Q: What is the target, and where is its site?

A: It is a MerR family transcriptional regulator from Moraxella osloensis, possibly just one domain. The binder, a nanobody, faces a mostly helical surface and a short loop, where charged and hydrophobic side chains mix. All structures and outcomes here are a model's predictions, with no laboratory measurement behind them.

Q: The target sequence is: MNINEVAKLTELSPRQIRDYEKLGLLQTIQRTDSGYRVFSDTQLQRLKFIKHARDVGFSLAQIEALLALQDNKERSNAQVKALTRNHIDELSDKIHKMHCLHPADGG

The starting nanobody is: QVQLVETGGGLVQAGGSLRLSCAASGNTLSPFKMGWYRQAPGKQRELVAAILRAGTKRYADSVQGRFTISRDNAKNAVYLQMNSLTPEDTAVYFCNAIYAKDEDLGDLEEYWGQGTQVTVSS

The predicted pose of the binder on its target:
Amino acid sequence: MNINEVAKLTELSPRQIRDYEKLGLLQTIQRTDSGYRVFSDTQLQRLKFIKHARDVGFSLAQIEALLALQDNKERSNAQVKALTRNHIDELSDKIHKMHCLHPADGG
Amino acid sequence: QVQLVETGGGLVQAGGSLRLSCAASGNTLSPFKMGWYRQAPGKQRELVAAILRAGTKRYADSVQGRFTISRDNAKNAVYLQMNSLTPEDTAVYFCNAIYAKDEDLGDLEEYWGQGTQVTVSS
């Protein structure tokens, strides 16, 4: 999936997507032999999360913290559970509030 | 304007360690995403390590567990501790700083150092 397709699906401009990449909010983006960006479904969902969080007023620093918690959960559950359980629950409540602004929340 | 100066490069034997330093002048680094990149001859510049605005650390797979990025805001500096070096780590290492002035993107400020050579002999 190229940057223009991702931009359509996320309602972000290609420039915004490149800026999020430069700020380190995206994981490594694969490139074709010609240098074009190739986005995975995981990266699409990450960009959708960033878009929704920005729309409801989360700062870039808060979004960074949310993404770091998710990334650390995948890497090491033992160290994350003790420190981040309460933060994960609190942030999950904020995310559920964002989804409640869209009554058709089935996904 | 921000000026970045790297130090700490040099020649080292395989298995050895180096610590790179990146000192900044002209502005404080605390609101910046900071990174170390490297470029070997004939290759594209690649990310080695980054420390994001809120302190999240990122590493290339090839250096995970061997390299550590850190930041000292009081000294306005960023460091890269490099352990267990191999000849494949030989490259020019560059410090990078990126600032988002506003929460609205579009006017990122990007700064690069001149680079410091790291050579790992077998």
């Amino acid at each position: 999936m190229n940057i223009n397709e991702v931009a359509k699906l996320t309602e972000l401009s290609p420039r915004q997507i490149r800026d999020y990449e430069k700020l380190g909010l995206l994981q490594t983006i694969q490139r074709t032999d010609s240098g074009y960006r190739v986005f995975s479904d995981t990266q699409l969902q990450r960009l959708k999360f960033i878009k929704h969080a920005r729309d409801v007023g989360f700062s870039l620093a808060q979004i960074e913290a949310l993404l770091a918690l998710q990334d650390n959960k995948e890497r090491s559950n033992a160290q994350v559970k003790a420190l981040t359980r309460n933060h994960i629950d609190e942030l999950s409540d904020k995310i559920h509030k964002m989804h409640c602004l869209h009554p058709a929340d089935g996904g | 304007q921000v000026q970045l100066v790297e130090t700490g490069g040099g020649l080292v034997q395989a298995g050895g360690s180096l610590r790179l330093s990146c000192a900044a002048s002209g502005n404080t680094l605390s609101p910046f995403k900071m990174g170390w990149y490297r470029q070997a001859p004939g290759k594209q510049r690649e990310l080695v390590a980054a420390i994001l605005r809120a302190g999240t650390k990122r590493y290339a797979d090839s250096v995970q567990g061997r390299f550590t990025i850190s930041r000292d805001n009081a000294k306005n500096a960023v460091y890269l501790q490099m352990n267990s070096l191999t000849p494949e780590d030989t490259a020019v290492y560059f410090c990078n700083a990126i600032y988002a002035k506003d929460e609205d993107l579009g006017d990122l400020e990007e700064y690069w150092g001149q680079g410091t050579q790291v050579t790992v002999s077998s």

How are replacements judged?

A: Each trial is compared with the reference, the best design so far. Numbering is sequential along each chain, without an antibody scheme.

Q: Trial 1 is A54P/L105H. In the nanobody's CDR2, A54 touches target A61 and hydrogen-bonds through its backbone to E64. In CDR3, L105 lies against target D19 and Y20. What happens?

A: The design is less likely to bind, by the model, and is dropped. No reliable pose emerges. Proline lacks a backbone NH and might disrupt the bond to E64, but either replacement could be responsible.

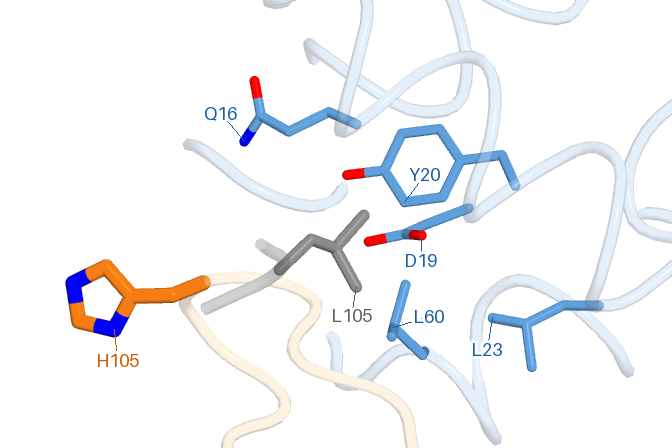
L105H near target D19, Y20 and L60, with the old side chain gray, the new one orange and target residues blue. Here and below, any dashes link polar atoms that lie close in one sampled model; the text follows the consensus of the predictions, so the two can differ.

Q: Trial 2 is D102E/L105P, both in CDR3. D102 has no consistent contact, while L105 meets target D19 and Y20. How does it fare?

A: By the model, binding is more likely, and this becomes the reference. E102 reaches target R54, S59 and L60, taking over the R54 salt bridge from binder E103. P105 rests on target L60. Longer reach or a stiffer loop could help, though this pair cannot separate them.

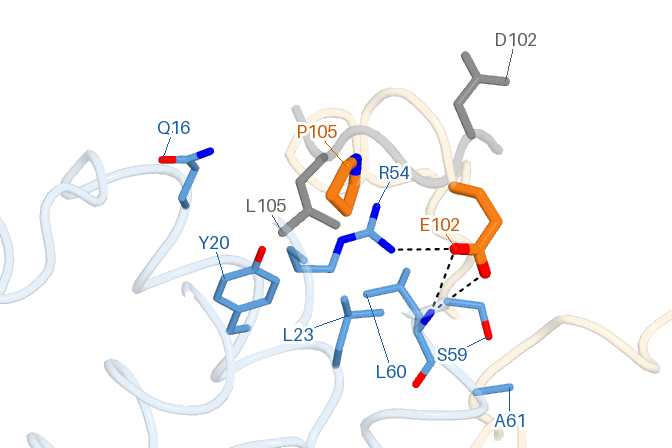
L105P and D102E beside target Y20, R54, S59 and L60.

Q: Trial 3 is R53L in CDR2. The arginine touches target A61, and its backbone bonds to E64. What does leucine do?

A: It makes the design far more likely to bind, by the model, and is carried forward. L53 has the same contacts, but F32 in CDR1 now settles against target L23, L25 and L60. Removing a long, charged side chain may let the nanobody sit closer to this hydrophobic patch.

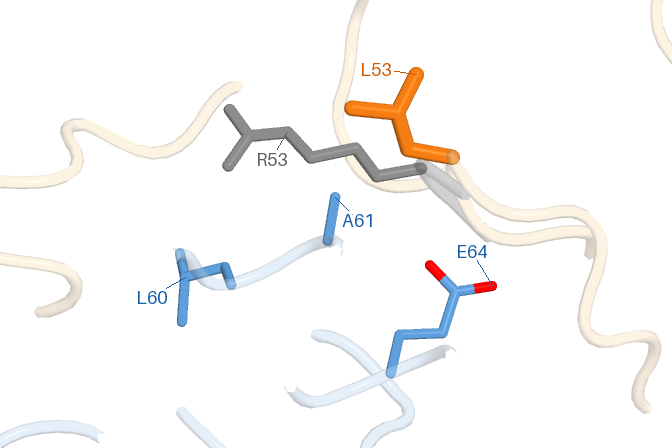
R53L with target L60, A61 and E64.

Q: Trial 4 is K33L/A100L. K33 in CDR1 hydrogen-bonds to the backbone of target K22. Both it and A100 in CDR3 touch target L23. What follows?

A: Binding becomes far less likely, by the model, so the reference stays. L33 keeps L23 but cannot supply the hydrogen bond, while L100 adds target L60. The R54 salt bridge shifts back to binder E103. The lost lysine bond is a plausible cause, although it is not isolated.

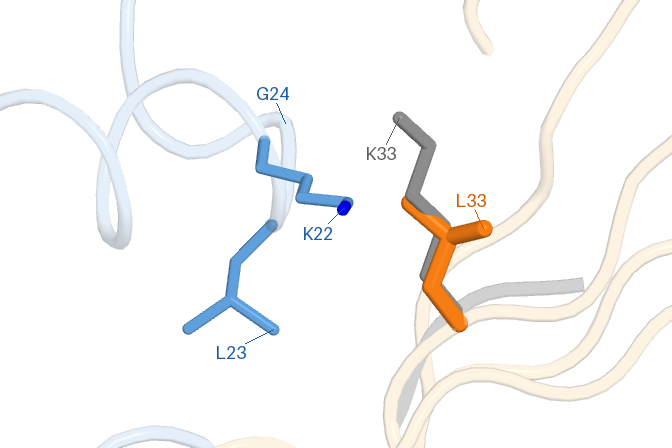
K33L beside target K22, L23 and G24.

Q: Trial 5 is L108F. This CDR3 leucine lies across target D19, K22 and L23. What is the result?

A: The model rates it less likely to bind, and leucine stays. F108 retains D19 and K22 but misses L23. A rigid, flat ring probably fits here less well than a branched chain.

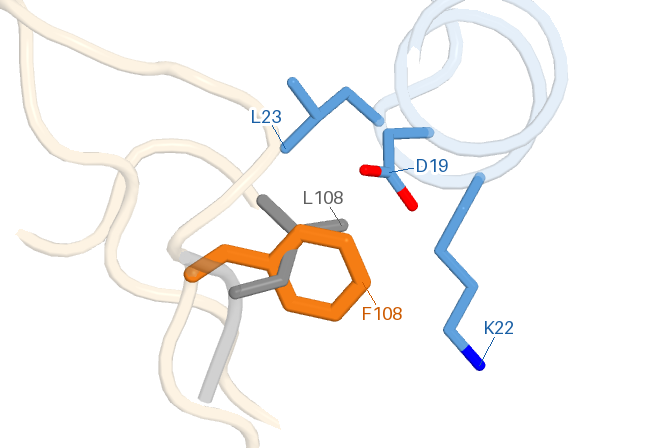
L108F against target D19, K22 and L23.

Q: Trial 6 is E102D. The glutamate forms a salt bridge with target R54 and contacts S59 and L60. Does its length matter?

A: The predicted chance of binding is about the same, and E102 stays. Aspartate loses the salt bridge but keeps hydrogen bonds to R54 and L60. Since this reversal costs little, L105P probably supplied the gain in trial 2.

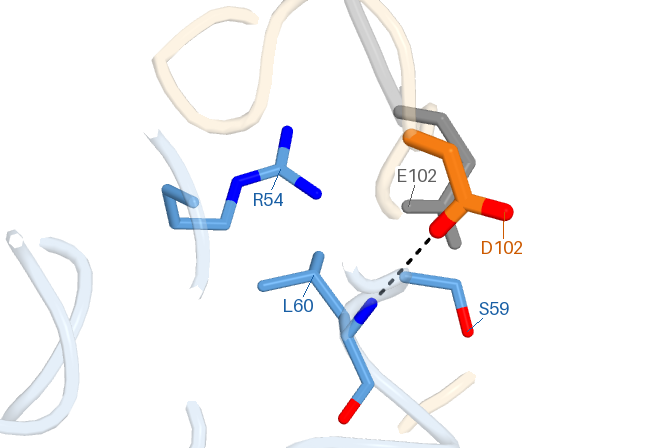
E102D near target R54, S59 and L60.

Q: Trial 7 is A100W, enlarging the alanine that touches target L23. What happens?

A: It is about as likely to bind, by the model, and is not kept. W100 reaches target L23 and L60, while binder E102 loses some contact, perhaps offsetting that. This tolerance for bulk points toward K33L as the trouble in trial 4.

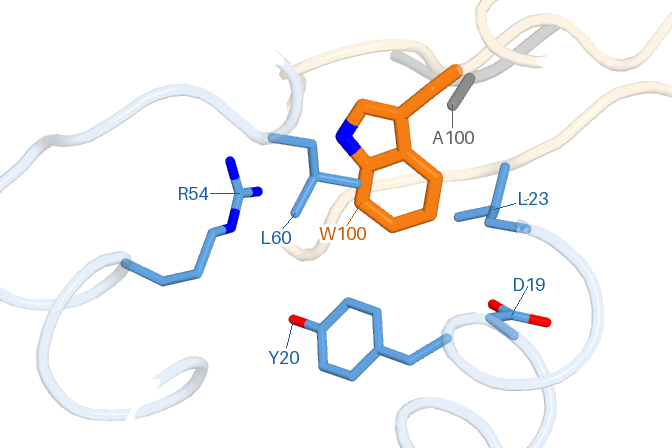
A100W among target Y20, L23 and L60.

Q: Trial 8 is F32T/L108R. F32 meets target L23, L25, L60 and E64, and L108 meets D19, K22 and L23. How do they fare?

A: Together they make binding less likely, by the model, and are discarded. T32 only grazes L23. R108 gains a salt bridge with D19 but leaves L23. Lost hydrophobic contact probably outweighs the new charge pair, though the blame cannot be divided.

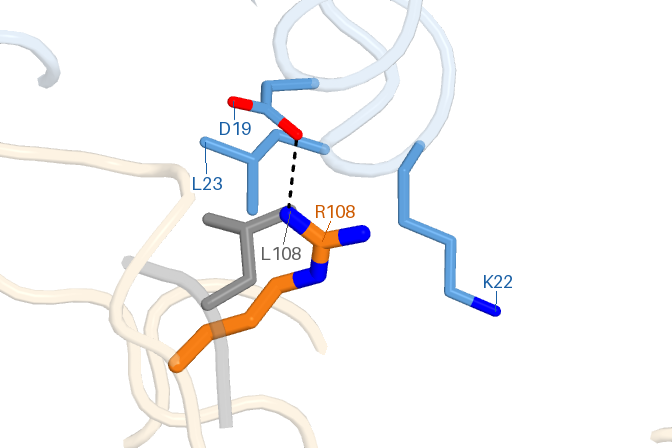
L108R with target D19, K22 and L23.

Q: Trial 9 is G106Y. This CDR3 glycine bonds through its backbone to target R15. What does a side chain do?

A: The model finds it no more or less likely to bind, so glycine stays. Y106 keeps that bond and adds hydrogen bonds and packing with target Q16 and Y20. Binder P105 loses its contact with Y20, so this may be just an exchange.

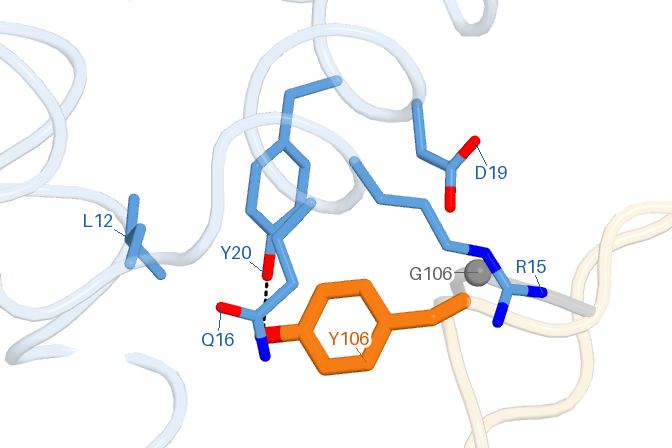
G106Y beside target R15, Q16 and Y20.

Q: Trial 10 is G106Q, at the same glycine bonded to target R15. And this one?

A: The predicted likelihood of binding hardly moves, and the reference stands. Q106 touches target Q16 and loses the R15 bond, which suggests that bond contributes little.

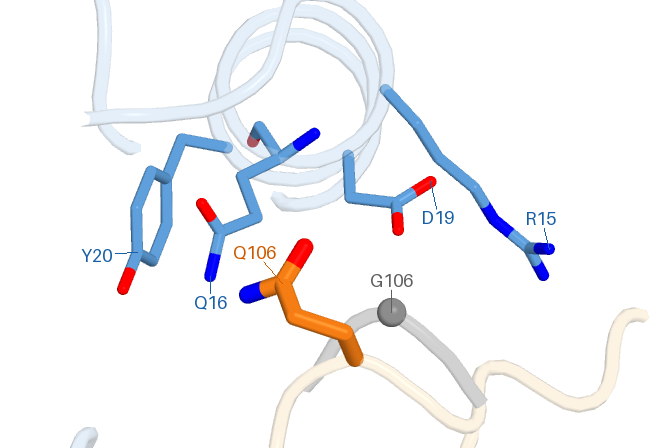
G106Q near target R15, Q16 and D19.

Q: Trial 11 is F32I, swapping the ring that meets target L23, L25, L60 and E64 for a branched chain. What comes of it?

A: The design is far less likely to bind, by the model, and F32 stays. Isoleucine keeps L23 and L60 but misses L25 and E64, apparently too short to span the patch. The contacts do not explain why trial 8, with threonine here, suffers less.

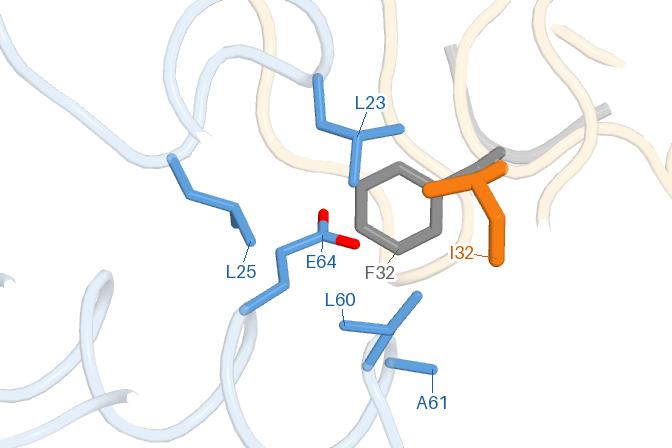
F32I with target L23, L25, L60 and E64.

Q: Trial 12 is A100E, again at the alanine beside target L23. What does an acid do?

A: By the model, binding is less likely, so alanine stays. E100 touches target L60 instead of L23, and binder E102 loses its bonds to target R54. Since tryptophan is tolerated, the likely problem is a charge among leucines rather than size.

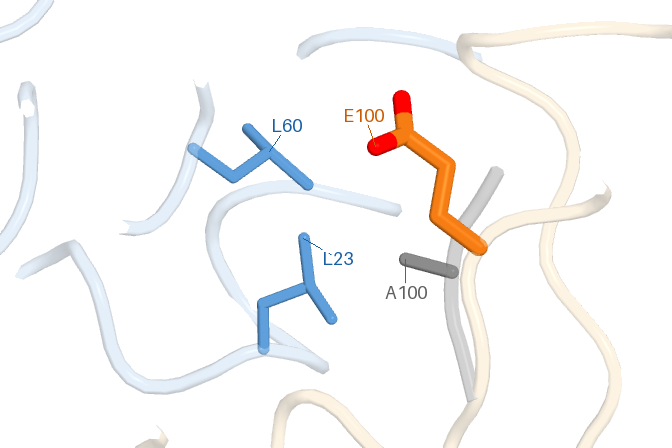
A100E beside target L23 and L60.

Q: Trial 13 is T56L in CDR2. Threonine hydrogen-bonds to target E64 through both backbone and side chain. What is the outcome?

A: This design is less likely to bind, by the model, and is set aside. L56 keeps the backbone bond and gains contact with target L67 and A68. That seemingly fails to repay the loss of the hydroxyl's bond to E64.

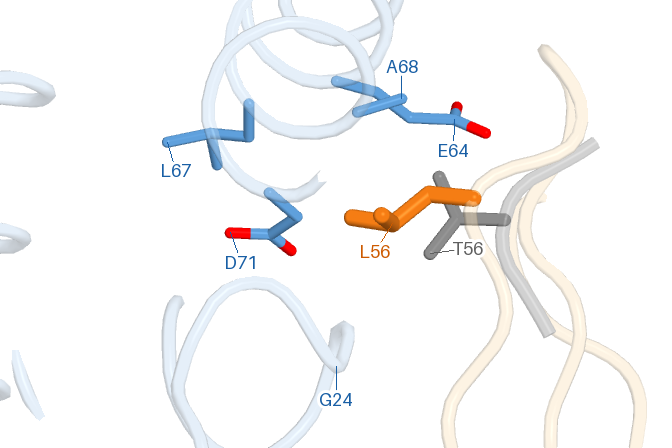
T56L near target E64, L67 and A68.

Q: Trial 14 is E102L, removing the acid that contacts target R54, S59 and L60. What happens?

A: The model leaves it roughly as likely to bind, and E102 remains. Leucine merely brushes R54. As with aspartate, the salt bridge appears dispensable, perhaps because water competes for those charges.

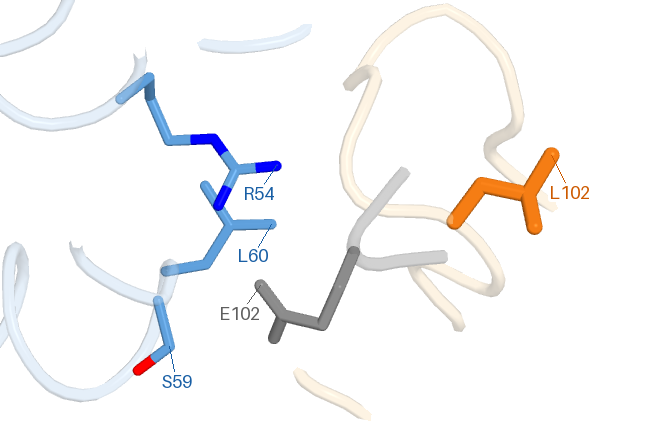
E102L with target R54, S59 and L60.

Q: Trial 15 is A54M. In the reference, this alanine touches target E64 and bonds to it through the backbone. How does methionine fare?

A: It is more likely to bind, by the model, and becomes the reference. M54 preserves the bond and restores a contact with target A61 lost in trial 3, while binder F32 leaves E64. The flexible, nonpolar chain probably covers more of the helix, and unlike proline it retains a backbone NH.

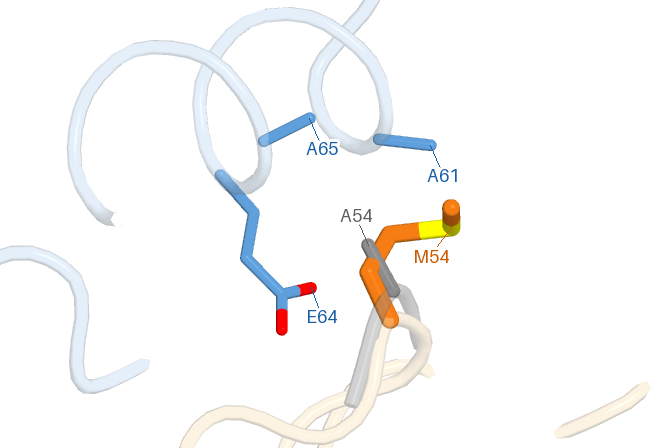
A54M along target A61, E64 and A65.

Q: Trial 16 is E103Y/E110D, both in CDR3. E103 now has no lasting contact, and E110 forms a salt bridge with target K22. What results?

A: Binding is about equally likely, by the model, so neither is kept. Y103 makes a backbone hydrogen bond to target R54, and D110 maintains the K22 salt bridge. Either acid seems able to reach that lysine.

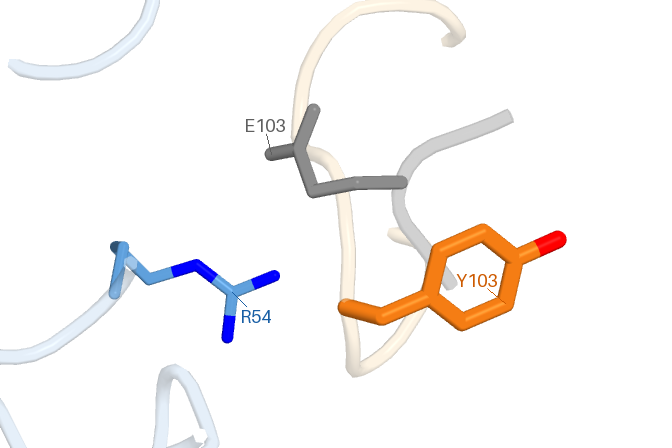
E103Y near target R54, with the old binder laid onto the new pose.

Q: Trial 17 is F32L. The ring now rests on target L23, L25 and L60. What does leucine give?

A: By the model, a design far less likely to bind, which is dropped. Like isoleucine, L32 keeps L23 and L60 but misses L25. Hydrophobicity alone seems insufficient without the ring's reach.

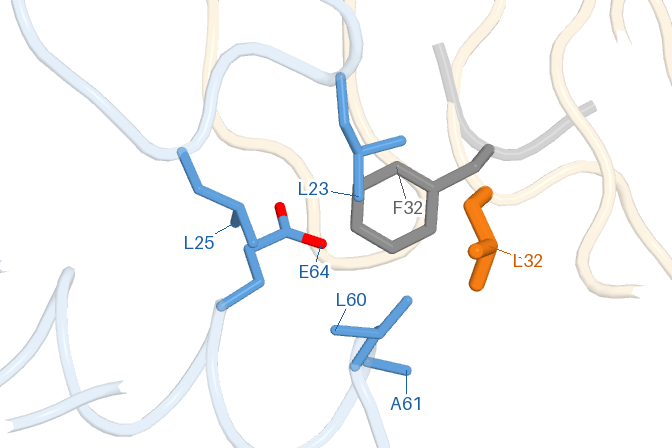
F32L among target L23, L25 and L60.

Q: Which design is best overall?

A: The one from trial 15, carrying R53L/A54M/D102E/L105P. By the model, it is far more likely to bind than the start, and its interface is confidently predicted.

Its sequence is: QVQLVETGGGLVQAGGSLRLSCAASGNTLSPFKMGWYRQAPGKQRELVAAILLMGTKRYADSVQGRFTISRDNAKNAVYLQMNSLTPEDTAVYFCNAIYAKEEDPGDLEEYWGQGTQVTVSS

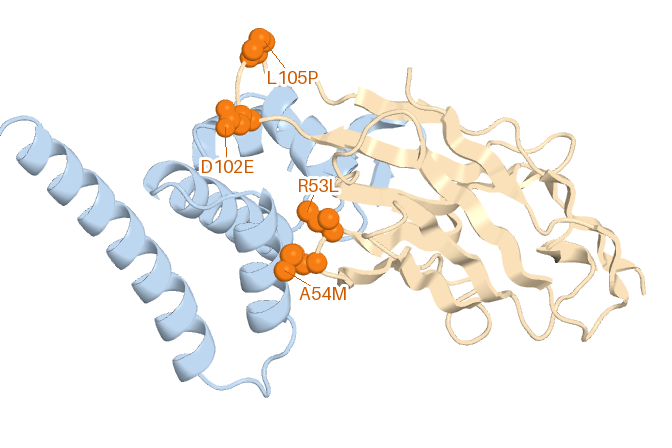
The whole final complex, with the target pale blue, the binder pale orange and side chains that differ from the start as orange spheres.

Q: What does this target want from a binder?

A: The predictions favor phenylalanine at binder position 32, spanning target L23, L25 and L60. They also favor a CDR2 whose backbone from 53 to 56 hydrogen-bonds to target E64, with leucine at 53, methionine at 54 and threonine's hydroxyl at 56.

Around target K22 and L23, they favor leucine at binder 108 and an uncharged residue at 100. Lysine at 33 and proline at 105 probably help too, though neither is tested alone. Binder I98 and an acid at 110 also contact K22. Positions 102 and 106 are permissive, and extra contacts there bring no clear predicted gain.

The predictions argue against smaller side chains at binder 32, arginine at 53, leucine at 56, glutamate at 100 and phenylalanine at 108. Proline at 54 and arginine at 108 are suspect, but appear only in paired replacements.